Designing a nanobody against an Akkermansiaceae thioredoxin

The target is thioredoxin from an Akkermansiaceae bacterium: MALKEVTESTFEAEVLNSPVPVMVDFWATWCGTCKMMMPAVEQVGAALAAEAKVVKVDAGQPAGQAIAVRYGVRSLPTFIVFKGGEAVTTITGMTTKDKLIAAIKAA

The starting nanobody, numbered sequentially along its chain, is: QVQLVESGGGLVQAGDSLRLSCAASGRTSIRGPMGWFRQAPGKERERVASIGWDGSDTDYADSVKGRFTISRDNAKRTLYLQMNTLKPEDTAVYYCAAFDSSGFLYWGQGTQVTVSS

This is the structural model for those sequences.
């Protein structure tokens, strides 16, 4: 199931004001490792759909870059778990489905 | 690696114009959006303007709309900010930022803009 793309205009409602934890996948269309990870990230979203949200932010676009800068993203891909309006976990670079699931559940 | 160097800052009077430049050097290409950010004394850093790789997808903070224009020249690997009708509230250190083609975010050292009334 394709992940919802979040932009600067929807970030507060979809991520910061979410009643459940949200993992944000910061990516870009020209980022090969980001695209390699996308199937696993989609599987994480499906596996945890009852208890969490997984969304993506296209940092290859100006609005997505603004969000990435705000949360200290220095490279792609980066995964940030938000809970209660706060960034609580950051995972940078290639990782596994299991590590992403664990990070979300620990939030 | 990429190095970003801002230039064009200075001390000006309210109503004046300035043009900032941000030159990218290094072997890795700039692939993503570029943007101007600023930080005034005692305030958080804020986005001023951003532009997509092909120059067509621009975004501006409300406080600068109609006064500032962002542009880029990919052949020169340079980002510009034309700042017209400057106000004392525009006083800040201005930074450029960009992603390189490997997905790393780079920042310049910043250039000071001071607008006196």
């Amino acid at each position: 199931m394709a992940l919802k793309e979040v932009t600067e205009s929807t970030f507060e409602a979809e991520v910061l004001n979410s009643p459940v934890p949200v993992m944000v996948d910061f990516w870009a269309t020209w980022c090969g490792t980001c695209k390699m990870m996308m199937p696993a990230v989609e599987q994480v979203g499906a596996a945890l759909a009852a208890e969490a949200k997984v969304v993506k932010v296209d940092a290859g676009q100006p609005a997505g870059q603004a969000i990435a800068v705000r949360y200290g993203v220095r490279s792609l891909p980066t995964f940030i778990v938000f809970k209660g309006g706060e960034a609580v976990t950051t995972i940078t670079g290639m990782t596994t489905k299991d590590k992403l699931i664990a990070a979300i559940k620990a939030a | 690696q990429v190095q970003l160097v801002e230039s064009g800052g200075g001390l000006v009077q309210a109503g004046d114009s300035l043009r900032l430049s941000c030159a990218a050097s290094g072997r890795t290409s700039i692939r993503g959006p570029m943007g101007w950010f600023r930080q005034a004394p005692g305030k958080e850093r804020e986005r001023v303007a951003s532009i997509g790789w092909d120059g067509s997808d621009t975004d501006y903070a409300d406080s600068v709309k109609g006064r500032f224009t962002i542009s880029r020249d990919n052949a020169k690997r340079t980002l510009y900010l034309q700042m017209n009708t400057l106000k004392p509230e525009d006083t800040a250190v201005y930074y450029c930022a960009a992603f390189d083609s490997s997905g790393f975010l780079y920042w310049g050292q910043g250039t000071q803009v001071t607008v006196s009334s």

All structures and binding effects described here are computed, and none has been measured.

The first trial, A98L/L105Y, is expected to reduce affinity sharply against the starting design, our initial baseline. In the binder's CDR3, Ala98 only grazes target Gln65, while Leu105 lies against target Arg74 and makes a backbone hydrogen bond with it. With both side chains enlarged, the model cannot place the nanobody reliably. Crowding is plausible, but either replacement could be responsible.

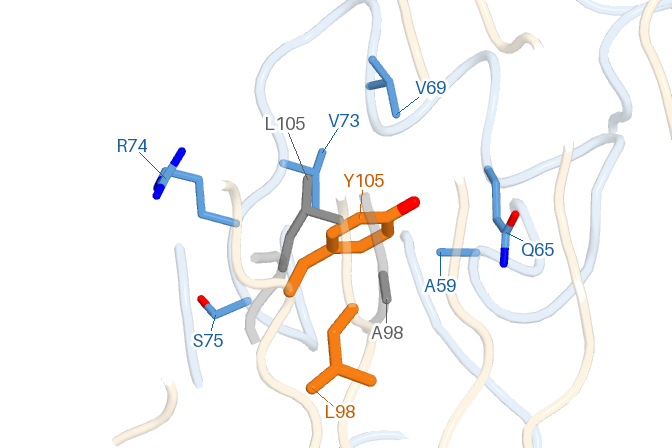
A98L/L105Y near target Gln65, Val69 and Arg74, with old side chains in gray, new ones in orange and target residues in blue. Here and below, any dashes link polar atoms that lie close in one sampled model; only those that persist from model to model count as bonds in the text.

With G32E, the nanobody is far less likely to bind, by the model. Gly32 in CDR1 just brushes target Trp30, and the glutamate variant has no dependable bound structure. There may be too little room for a charged side chain, or the loop may need glycine's flexibility.

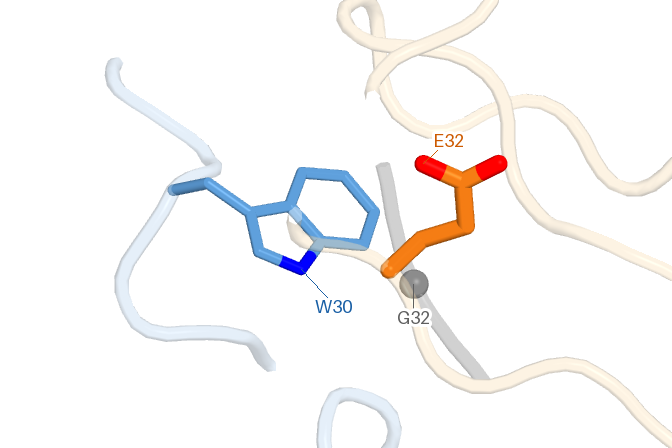
G32E beside target Trp30.

F99S is predicted to be very harmful. Phe99 in CDR3 touches target Trp30, Ala59, Gln65 and Leu76, a largely nonpolar patch well suited to an aromatic ring. Serine is too small and polar to cover it, which probably explains why no credible complex emerges.

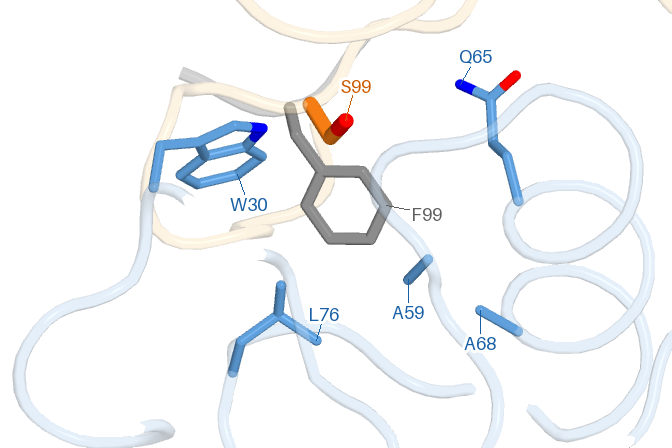
F99S laid onto the earlier design's pose, with target Trp30, Ala59, Gln65 and Leu76.

A neighboring CDR3 replacement, F104L, is predicted to be harmless, though it brings no gain. Leucine rests against target Ser75 just as phenylalanine does, so this contact does not seem to need a ring. The baseline keeps Phe104.

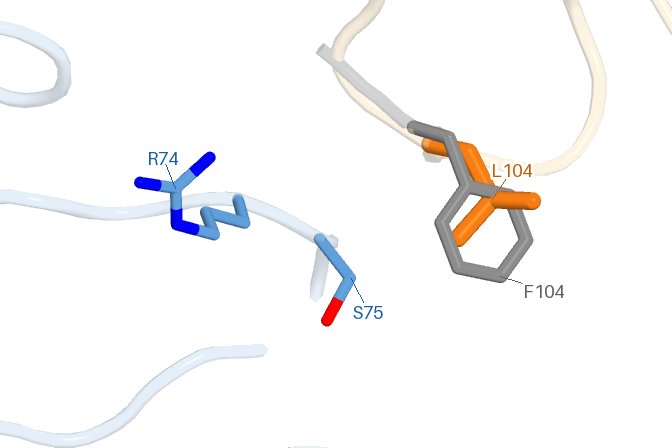
F104L beside target Arg74 and Ser75.

G103Y is expected to reduce affinity greatly. The binder's Gly103 makes a backbone hydrogen bond with target Leu76, bringing the main chains close together. With tyrosine the binding geometry becomes uncertain, perhaps because so large a ring cannot fit while that bond holds.

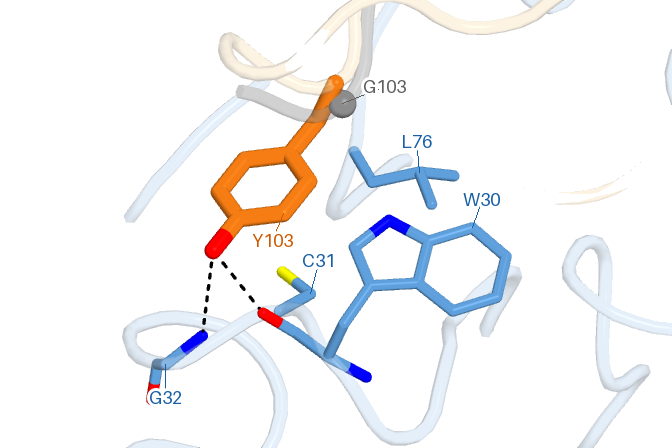
G103Y near target Trp30, Cys31 and Leu76.

The model makes binding much less likely with L105A. Alanine could in principle keep the binder's backbone hydrogen bond to target Arg74, yet no reliable complex is found. The leucine side chain therefore seems to matter in itself, probably by covering the nonpolar stretch of the arginine and steadying the loop.

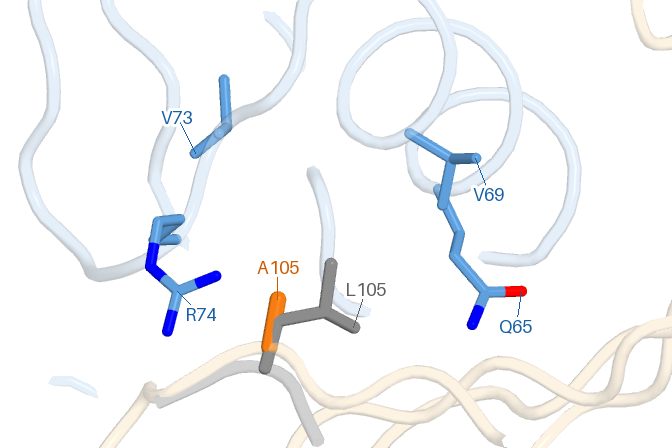
L105A near target Val69, Val73 and Arg74.

G32Y is predicted to be strongly harmful. The slight contact between the binder's Gly32 and target Trp30 gives way to an unresolved binding mode. Since an uncharged ring fares as poorly as glutamate, size or backbone shape is a likelier explanation than charge alone.

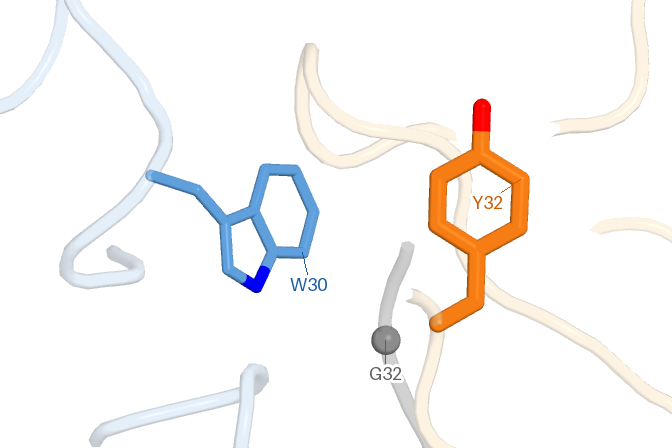
G32Y laid onto the earlier design's pose, next to target Trp30.

In CDR2, I51W/D57Y is expected to reduce affinity. The binder's Ile51 has only marginal contact with target Pro62, while Asp57 sits against it. Aromatic rings often stack well on proline, but this pair leaves the model unsure where the nanobody sits. The effects of the two replacements cannot be separated.

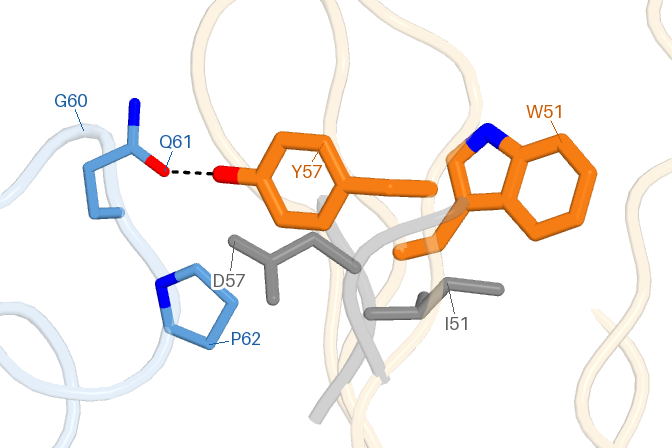
I51W/D57Y near target Gly60, Gln61 and Pro62.

G52L/L105I leaves the nanobody far less likely to bind in the model. Gly52 in CDR2 skims target Pro62, and Leu105 in CDR3 holds the contact with target Arg74. The variant has no trustworthy placement. Added bulk at 52 or branching close to the backbone at 105 could each be the cause.

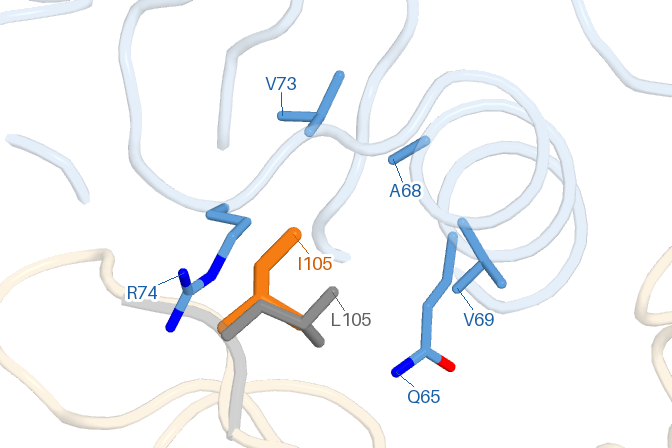
L105I near target Val69, Val73 and Arg74.

R31M is expected to leave affinity about unchanged. In CDR1, both arginine and methionine lie against target Trp30, suggesting that a long, flexible side chain is enough and the positive charge is dispensable. Arg31 stays in the baseline.

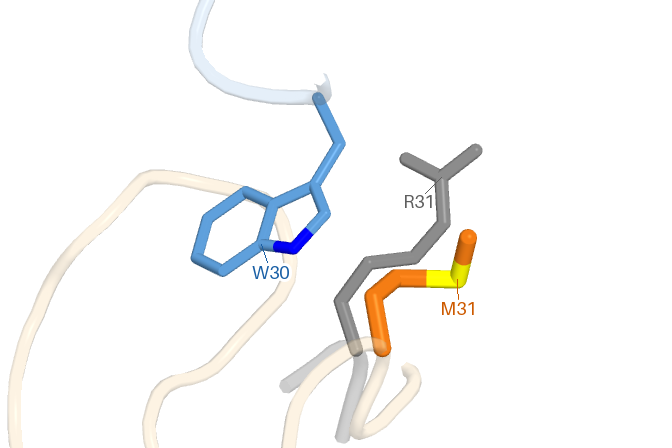
R31M against target Trp30.

For G103L, the prediction is a large loss of affinity. Where the binder's glycine hydrogen bonds to the backbone of target Leu76, leucine yields no convincing complex. Taken with the tyrosine result, this suggests that the space is too tight for a large side chain, aromatic or aliphatic.

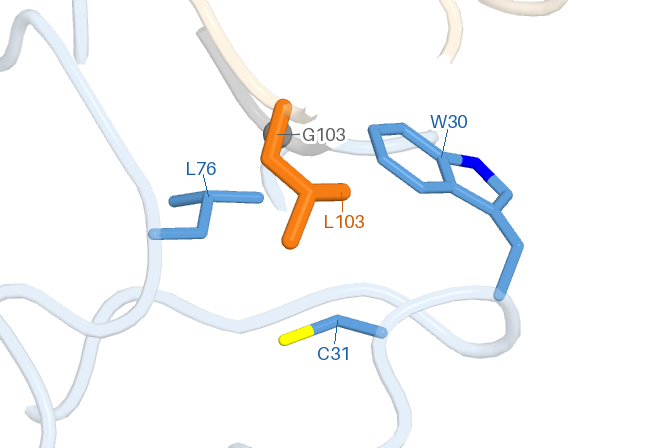
G103L near target Trp30, Cys31 and Leu76.

P33E is predicted to be highly harmful. Pro33 in CDR1 nestles against target Gly60, Gln61, Pro62 and Gln65, and its backbone hydrogen bonds to Gln65. The glutamate variant cannot be positioned with any certainty. It gives up a compact, rigid ring and brings charge into a close contact, and either could be costly.

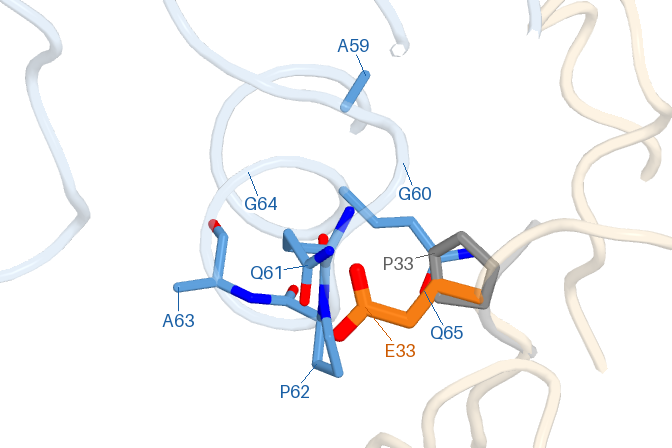
P33E laid onto the earlier design's pose, with target Gly60, Gln61, Pro62 and Gln65.

S50L is expected to enhance affinity. Ser50 in CDR2 touches only target Pro62, whereas leucine also reaches Gln65 and Ala66 on the same helix. Elsewhere, the binder's Pro33 loses its hydrogen bond to Gln65 and Phe99 loses contact with that residue. The broader nonpolar coverage apparently outweighs these losses, and this design becomes the baseline.

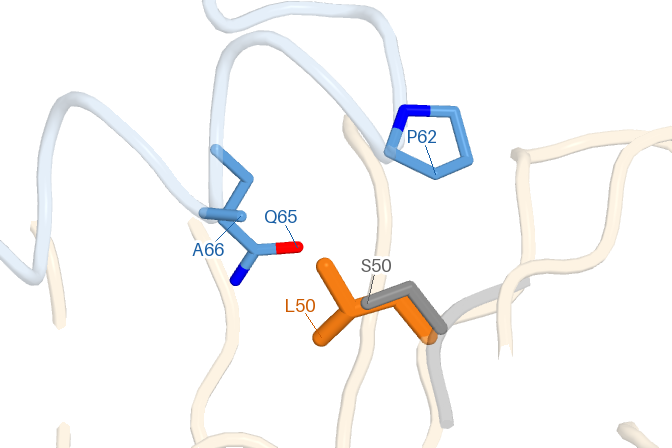
S50L against target Pro62, Gln65 and Ala66.

Against that baseline, L50S/G52D is less likely to bind, by the model. Back at serine, binder position 50 loses target Gln65 and Ala66. Asp52 makes fuller contact with target Pro62 than glycine does, and the hydrogen bond from binder Pro33 to Gln65 returns, but these gains do not compensate. Losing leucine is a plausible cause, although the aspartate's own effect is unknown. Leu50 and Gly52 stay.

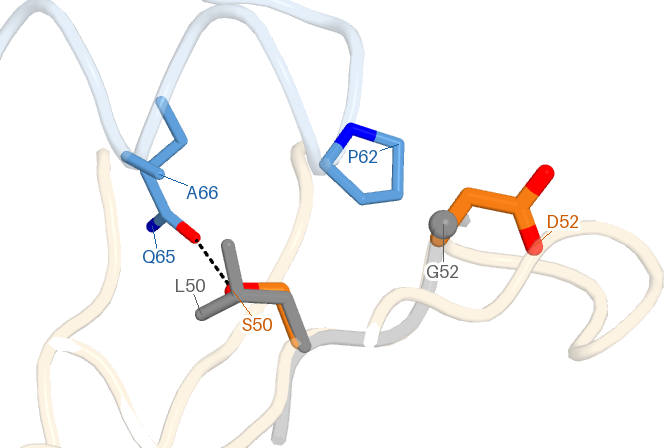
L50S/G52D near target Pro62, Gln65 and Ala66.

L50I is predicted to be helpful. Isoleucine touches target Pro62, Gln65 and Ala66, just as leucine does. Around it, the binder's Asp59 gains contact with Pro62, while framework Arg47 loses contact with Ala66. The differently branched side chain may fit the helix better, but the contacts do not clearly explain the gain. Ile50 joins the baseline.

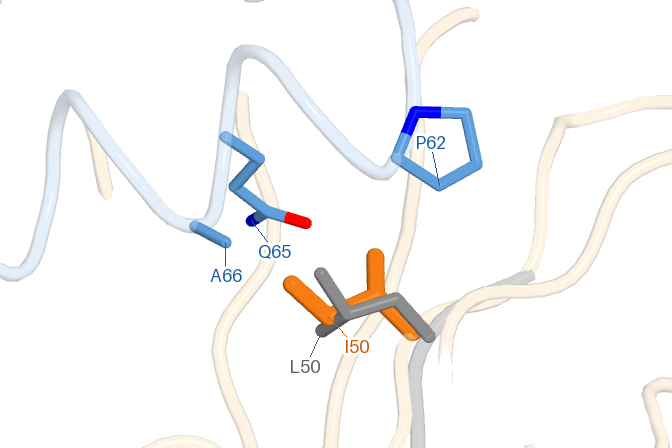
L50I against target Pro62, Gln65 and Ala66.

With D57S/G103A, the model expects enhanced affinity. Ser57 in CDR2 keeps the aspartate's contact with target Pro62 while shedding a negative charge. Ala103 in CDR3 keeps the backbone hydrogen bond to target Leu76 and adds nonpolar contact with Cys31 and Leu76. A methyl group seems to fit where leucine and tyrosine do not, but neither replacement is tested alone, so the credit belongs to the pair. Both are carried forward.

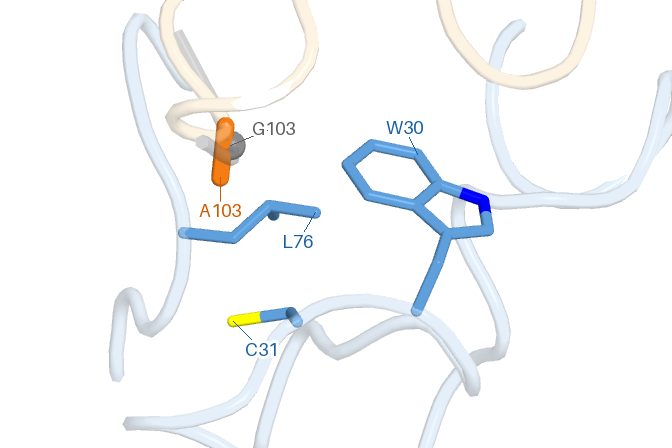
G103A beside target Trp30, Cys31 and Leu76.

R31Y/I51P is expected to reduce affinity severely. In the baseline, the binder's Arg31 leans on target Trp30 and Ile51 lightly touches target Pro62, but the variant has no well-supported bound structure. Proline removes a backbone hydrogen bond donor and could distort the strand leading into CDR2, though the tyrosine may also contribute.

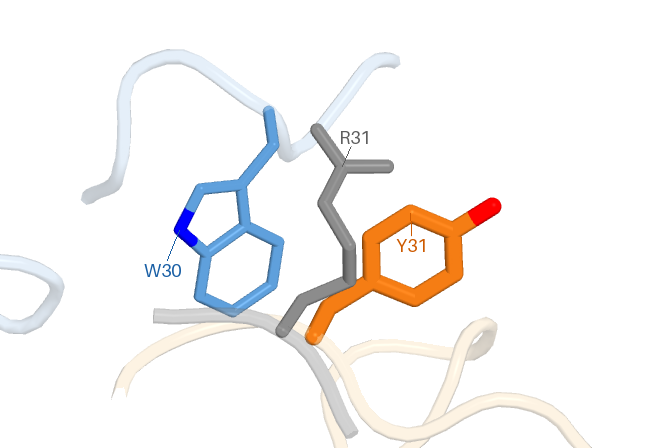
R31Y beside target Trp30.

Tried on the current baseline, G32E is again predicted to be very harmful. The binder's Gly32 still only grazes target Trp30, and glutamate again leaves the placement uncertain. The replacements adopted in CDR2 and CDR3 evidently do not make this CDR1 position more tolerant.

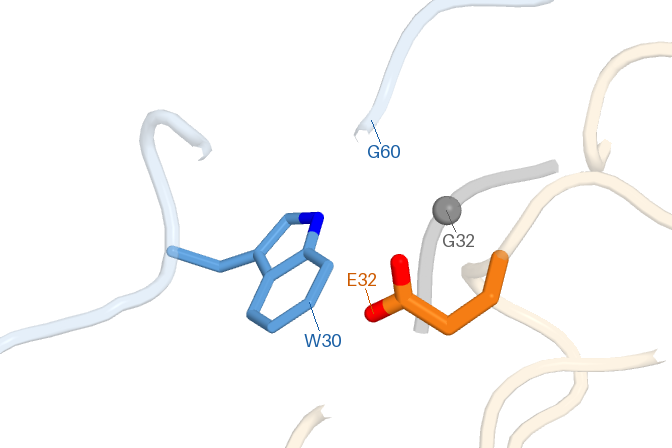
G32E near target Trp30 and Gly60.

The best design overall carries S50I/D57S/G103A. The model is confident in its interface and finds it far more likely to bind than the starting nanobody.

Its sequence is: QVQLVESGGGLVQAGDSLRLSCAASGRTSIRGPMGWFRQAPGKERERVAIIGWDGSSTDYADSVKGRFTISRDNAKRTLYLQMNTLKPEDTAVYYCAAFDSSAFLYWGQGTQVTVSS

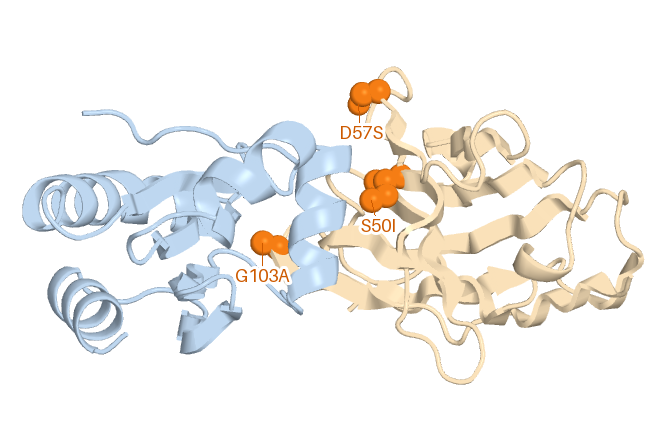
The whole final complex, with the target in pale blue, the binder in pale orange and the side chains that differ from the start as orange spheres.

The predictions favor a binder whose CDR3 hydrogen bonds to the target backbone at Arg74 and Leu76, supported by well-fitted nonpolar side chains. That means a large hydrophobic residue like Phe99 against target Trp30, Ala59 and Leu76, leucine at 105 against Arg74, and a small residue at 103, where alanine reaches Cys31 and Leu76. Binder position 104 accepts phenylalanine or leucine.

On the target helix bearing Pro62, Gln65 and Ala66, the predictions favor a branched hydrophobic residue at binder position 50, with isoleucine ahead of leucine and leucine ahead of serine. Serine at 57 is favored in combination with Ala103. In CDR1, they favor keeping Gly32 and Pro33, with arginine or methionine at 31 against target Trp30. The framework also contributes, through Phe37 and Trp107 against target Val69 and a salt bridge from Arg47 to target Glu8, although those positions are untested. So is the binder's Asp59, whose negative charge remains close to Glu8.

By these predictions, the things to avoid are large side chains at binder positions 32 and 103, glutamate in place of Pro33, and cutting Phe99 or Leu105 down to a small residue.